A helical protein surface that mixes greasy side chains with charged and polar ones poses an awkward chemical problem. A binder has to cover the nonpolar parts while giving every polar group it buries a partner to replace the lost water. The target here was the FAD assembly factor SdhE from Hydrogenovibrio, and the binder was a nanobody (VHH). Effects on binding were estimated from computed structures, and neither the structures nor the outcomes were tested by experiment.

Target sequence: MYQLLTPTWQILTEELQRKALANACRRGNAETEVLLKPYVSQLKNEDERILFARLLEQEDQALFEWMMDEMQAPDEFRELIRNIRRHYLQVEGSF

Starting nanobody: QVQLVESGGGLVQAGGSLRLSCAASGRTFSGNAMGWFRQAPGKEREFVAVVSGDGSTTDYAHSVKGRFTISRDNAKNTVYLQMNSLKPEDTAVYYCAVIAIIPGQGLRDYWGQGTQVTVSS

A model of the two together, with the target as the first chain:
Amino acid sequence: MYQLLTPTWQILTEELQRKALANACRRGNAETEVLLKPYVSQLKNEDERILFARLLEQEDQALFEWMMDEMQAPDEFRELIRNIRRHYLQVEGSF
Amino acid sequence: QVQLVESGGGLVQAGGSLRLSCAASGRTFSGNAMGWFRQAPGKEREFVAVVSGDGSTTDYAHSVKGRFTISRDNAKNTVYLQMNSLKPEDTAVYYCAVIAIIPGQGLRDYWGQGTQVTVSS
């Protein structure tokens, strides 16, 4: 079980954590931001927000490769990446 | 280089008011949560108030709710703490903080050097 260890993260409310994560999706890569940012609203609990924050710590090239093929992702991120892609397709493809 | 500079501290009588400011330089933090912490002598640093990057969401320590108001001006890259109905137990060094998640570096807290607030009875 992993945690974000900074004093400021630990005191943030759920809404404040979501806003911090949404801001961190802005990485200078429009493709990555478009996939990641919509998913922030889907994070249900602290453990999911921490895992998403750990994903955001990764380098852009790695994230891009994993978004193209979740089987390239480390086991810890694979289900999360699958869910991010599924959510993106539902949002962008909704009728 | 990121710098956070607090100002507005000082000596005030109990029941009085002060307004603290914290100006950030070196980069823009308009999307980042900013907040205030304080540390009294011999005590651990404690949370006071925080505001979201867009200014719309706030949170306060229970001991200051109703007396303190946090706000921000993103055009000036500055966060404020309006402190009303001050009590002697509010005496502390007040620190500004910014919360950031940086790709490749992780979660980072940026801290100012602090401004002293002293409330006399």

Numbering runs sequentially along each chain, without an antibody scheme. In the starting model, the binder's CDR2 lay along the target's stretch from L12 to K19, while CDR3 reached the target's T6, T8, W9, A24, R27 and E57. Framework residues F37, F47 and W111 rested against the target's T8 or I11. Each mutant was compared with the parent, meaning the best design up to that point.

As I read the prediction, D54Q was a large loss for binding. In the parent, this CDR2 aspartate formed a salt bridge with the target's K19, whereas the mutant could not be placed on the target with confidence. Glutamine can still hydrogen bond, but it is longer and uncharged, so the missing attraction to the lysine was a plausible cause.

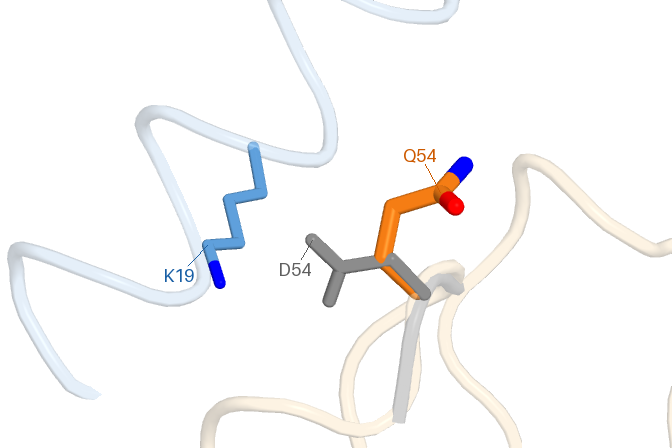
D54Q laid onto the parent's pose near the target's K19, with the old side chain gray, the new one orange and target residues blue. Dashes in these pictures mark polar contacts in a single prediction; some don't hold up in repeat predictions, and the text doesn't count them.

The S52E mutant was predicted to be a much weaker binder than the parent. The small CDR2 serine had only grazed the target's L16 and K19, and with glutamate no reliable pose emerged. An acid near a lysine looks attractive on paper, but I suspect there was too little room for the longer side chain.

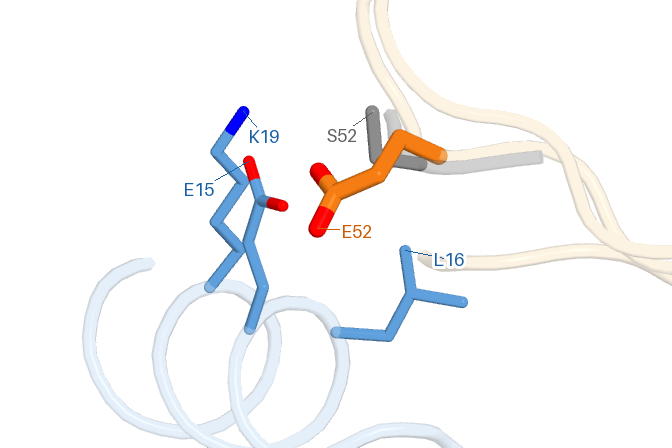
S52E with the target's E15, L16 and K19.

For D59L together with D109N, the computed verdict was far looser binding. The binder's D59, in CDR2, had rested on the target's T13, while D109, in CDR3, lay against the target's T6 and T8 and hydrogen bonded to T8. The double mutant had no dependable bound structure. Both edits removed a negative charge beside threonines, and the damage could not be divided between them.

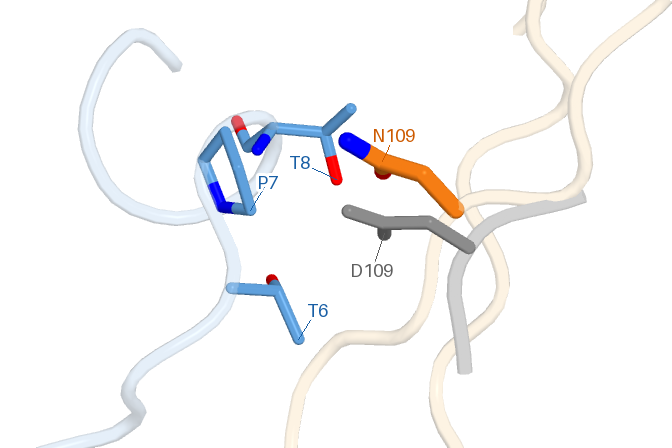
D109N laid onto the parent's pose beside the target's T6, P7 and T8.

With N32S made, binding was expected to be comparable to the parent's. Asparagine and serine at this CDR1 position both just brushed the target's N23. Exchanging one small polar group for another at the rim apparently changed little, and the edit was not kept.

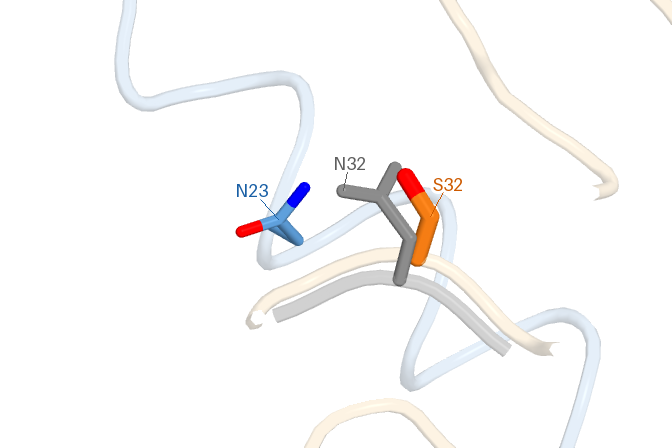
N32S beside the target's N23.

Adding D59R was predicted to make binding far weaker. Where aspartate had sat against the target's T13, arginine left the binder without a credible pose. The edit reversed the charge and added considerable length, and either could have upset the fit.

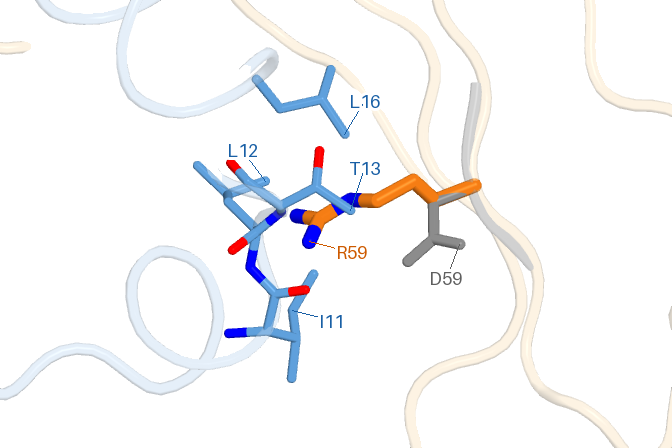
D59R laid onto the parent's pose, with the target's I11, L12, T13 and L16.

To my eye, the models made T57S a loss for binding. The CDR2 threonine had hydrogen bonded to the target's E15 and K19 and packed against E15, L16 and K19. Serine kept the packing and the bond to E15 but lost the bond to K19, and new contact between the binder's S52 and that lysine did not compensate. Threonine's methyl group may have held the hydroxyl where it could serve both partners.

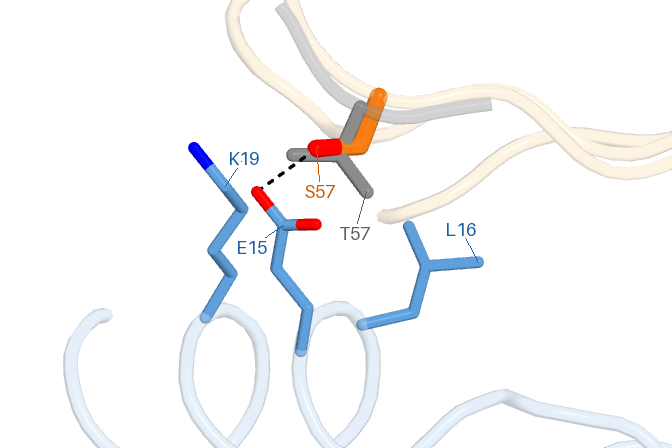
T57S among the target's E15, L16 and K19.

The G31E mutant came out as a weaker predicted binder than the parent. Glycine in CDR1 had scarcely met the target's N23. Glutamate lay against the target's N23 and R26, made a backbone hydrogen bond to N23 and formed a salt bridge with R26. These added contacts did not explain the result. Possibly the loop needed glycine's backbone freedom, or the salt bridge failed to repay the cost of shedding water.

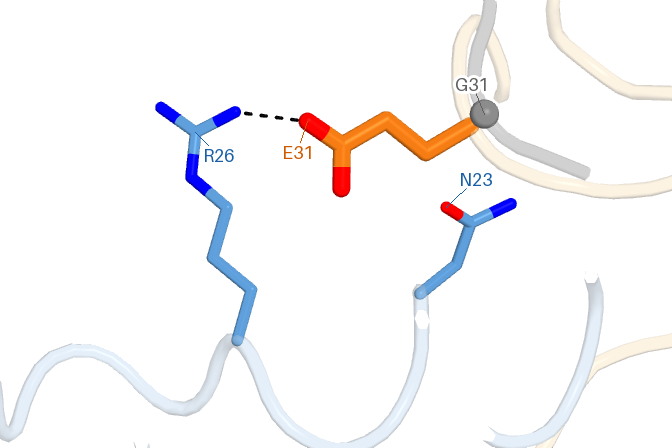
G31E with the target's N23 and R26.

The computed outcome for T57N was much looser binding than the parent's. Threonine's hydrogen bonds to the target's E15 and K19 gave way to a complex that could not be modelled convincingly. Asparagine is polar too, but its amide is wider and reaches farther than a hydroxyl. Taken with the milder loss for serine, this suggested that the position needed both the hydroxyl and threonine's branched shape.

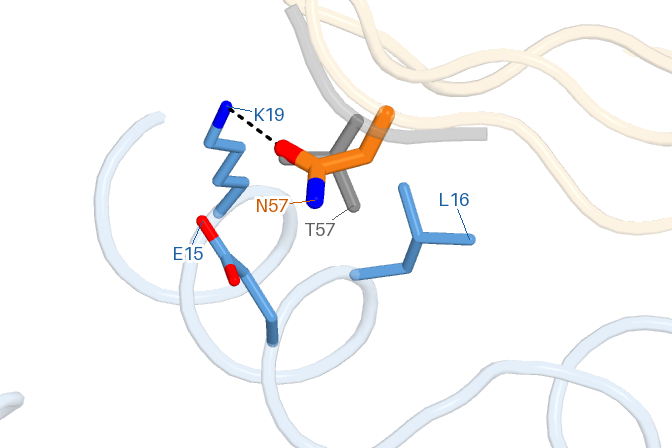
T57N near the target's E15, L16 and K19.

If D109L was made, binding was expected to be far poorer. The aspartate had lain against the target's T6 and T8, with a hydrogen bond to T8, and the leucine mutant found no trustworthy pose. Leucine's side chain cannot hydrogen bond, so it probably left a polar group on the target unpartnered. This showed that position 109 was sensitive on its own, though not whether asparagine alone would have been tolerated.

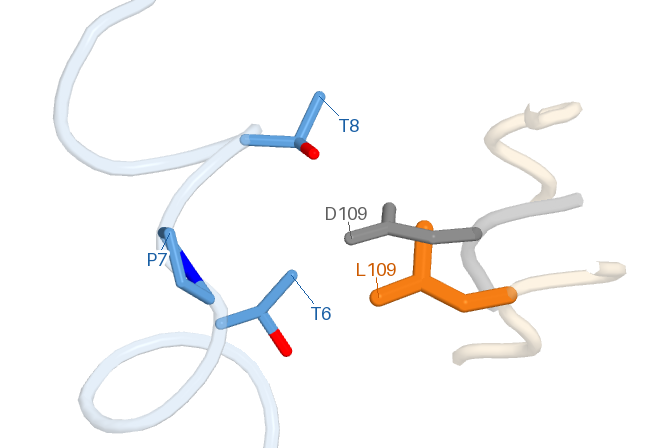
D109L with the target's T6, P7 and T8.

Introducing S52Q was expected to weaken binding greatly. Serine's light touch on the target's L16 and K19 was again replaced by an uncertain placement of the binder. Since neutral glutamine fared as badly as the similarly sized glutamate, bulk was a better explanation than charge. A residue that makes little contact may still have little space around it.

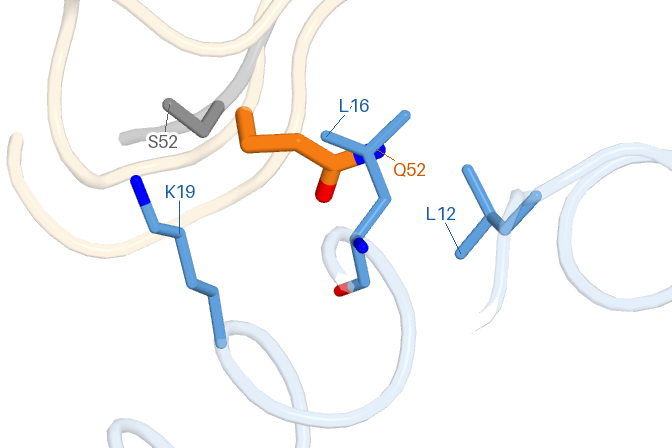
S52Q laid onto the parent's pose, with the target's L12, L16 and K19.

The way I read the calculation, D54W was a heavy loss for binding. Tryptophan removed the charge that had paired with the target's K19, and no convincing complex resulted. An aromatic ring can sometimes lie against a lysine, but there was no sign of that here. Two very different neutral replacements had now fared alike, which pointed to the salt bridge as the thing that mattered.

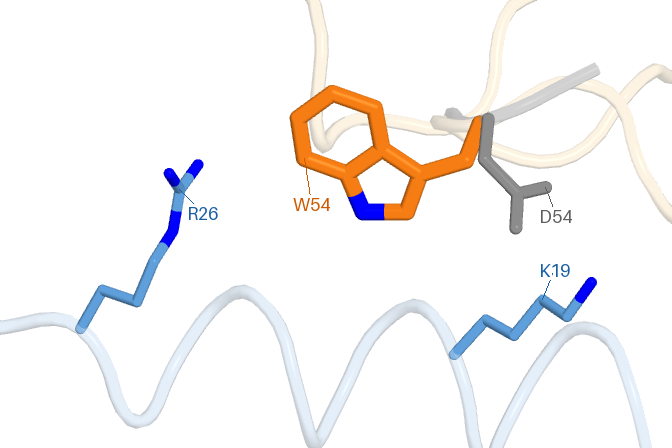
D54W laid onto the parent's pose near the target's K19 and R26.

The L107M mutant was predicted to be a much stronger binder than the parent. Leucine at this CDR3 position had packed only against the target's W9. Methionine kept that contact, extended to the target's L5 and T6, and made a backbone hydrogen bond to the target's E57. The binder's I101 also came to rest on E57, and its D109 gained a hydrogen bond to the backbone of the target's T8. The longer, unbranched side chain probably fitted this patch more closely and let the whole loop settle. This mutant became the parent.

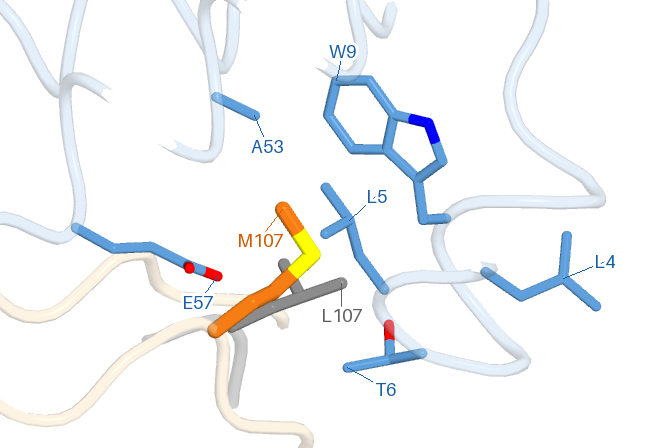
L107M with the target's L4, L5, T6, W9, A53 and E57.

For S56Q combined with Q105V, the computed result was tighter binding than the new parent's. In CDR2, serine had hydrogen bonded to the target's K19, which glutamine only skimmed. In CDR3, both glutamine and valine at position 105 made marginal contact with the target's E57. The contacts offered no explanation for the gain, and neither edit could be credited alone, but the serine's hydrogen bond was evidently dispensable in this combination. Both edits were carried forward.

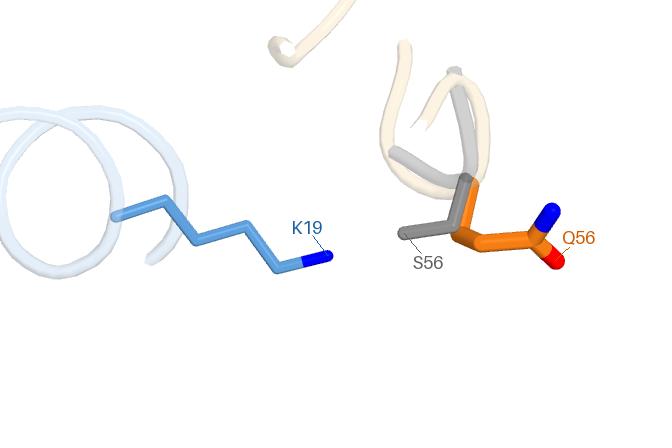
S56Q beside the target's K19.

With V50G and I99D made together, binding was expected to be far poorer. In the parent, V50 of CDR2 packed on the target's L12, and I99 of CDR3 on the target's T8 and L12. The mutant yielded no reliable pose. Glycine would have left a gap and aspartate would have put a charge against a leucine, so either edit could have spoiled this nonpolar contact.

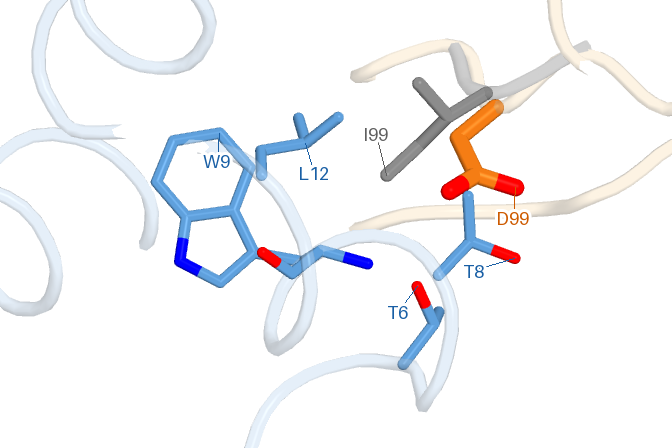
I99D laid onto the parent's pose, with the target's T6, T8, W9 and L12.

Adding D59Y was predicted to make binding much weaker. Aspartate had still been resting on the target's T13, and with tyrosine the binder could not be positioned dependably. Leucine (in a double mutant), arginine and tyrosine were all bulkier than aspartate and all lacked its negative charge, so size and charge remained equally possible explanations.

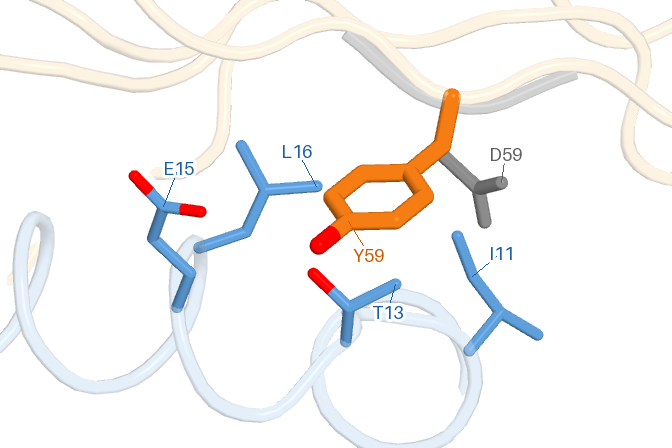
D59Y laid onto the parent's pose, with the target's I11, T13, E15 and L16.

As I saw it, A33V was a predicted gain for binding. The CDR1 alanine had made no consistent contact, whereas valine packed against the target's A20. The binder's N32 gained a hydrogen bond to the target's N23, its V50 reached the target's I11, and its S52 packed on the target's K19. A backbone hydrogen bond that the parent's G31 had made to N23 was lost. Two extra methyl groups probably filled a small gap over the target's alanine, and the edit was kept.

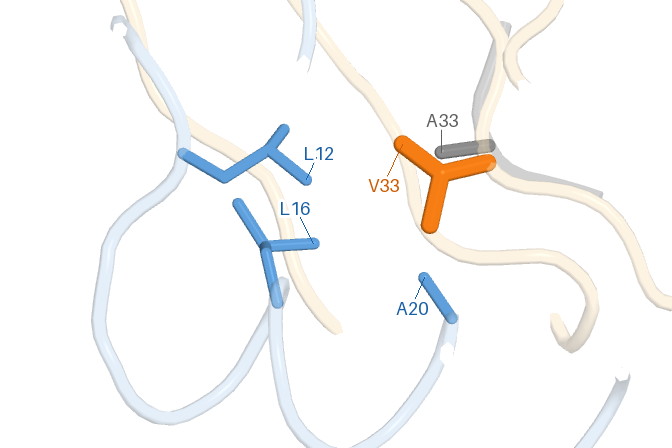
A33V with the target's L12, L16 and A20.

The best design overall carried A33V, S56Q, Q105V and L107M. It was predicted to bind far better than the starting nanobody, with a confidently modelled interface.

Final nanobody: QVQLVESGGGLVQAGGSLRLSCAASGRTFSGNVMGWFRQAPGKEREFVAVVSGDGQTTDYAHSVKGRFTISRDNAKNTVYLQMNSLKPEDTAVYYCAVIAIIPGVGMRDYWGQGTQVTVSS

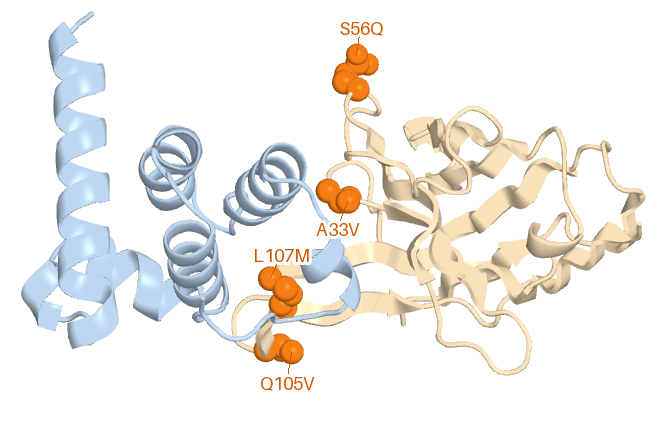
The final complex, with the target pale blue, the binder pale orange and side chains that differ from the start as orange spheres.

For this target, the predictions favored close nonpolar packing alongside a few short polar side chains. The packing came from a flexible methionine at binder position 107 against the target's L5, T6 and W9, and a compact valine at 33 against the target's A20. The binder's F37, F47, V50 and I99 covered the target's stretch of T8, W9, I11 and L12, while I101 and P103 met the target's A24, L56, E57 and R27. The backbones of binder residues 104 and 107 hydrogen bonded to the target's E57.

Among the polar positions, the models favored aspartate at 54 for the target's K19, threonine at 57 for the target's E15 and K19, aspartate at 109 for the target's T6 and T8, and aspartate at 59 beside the target's T13. They argued against long side chains at 52, bulky replacements at 59, neutralizing 54, leucine at 109, and stripping the nonpolar side chains from 50 and 99 together. They also favored glycine over glutamate at 31, even though glutamate offered an extra salt bridge.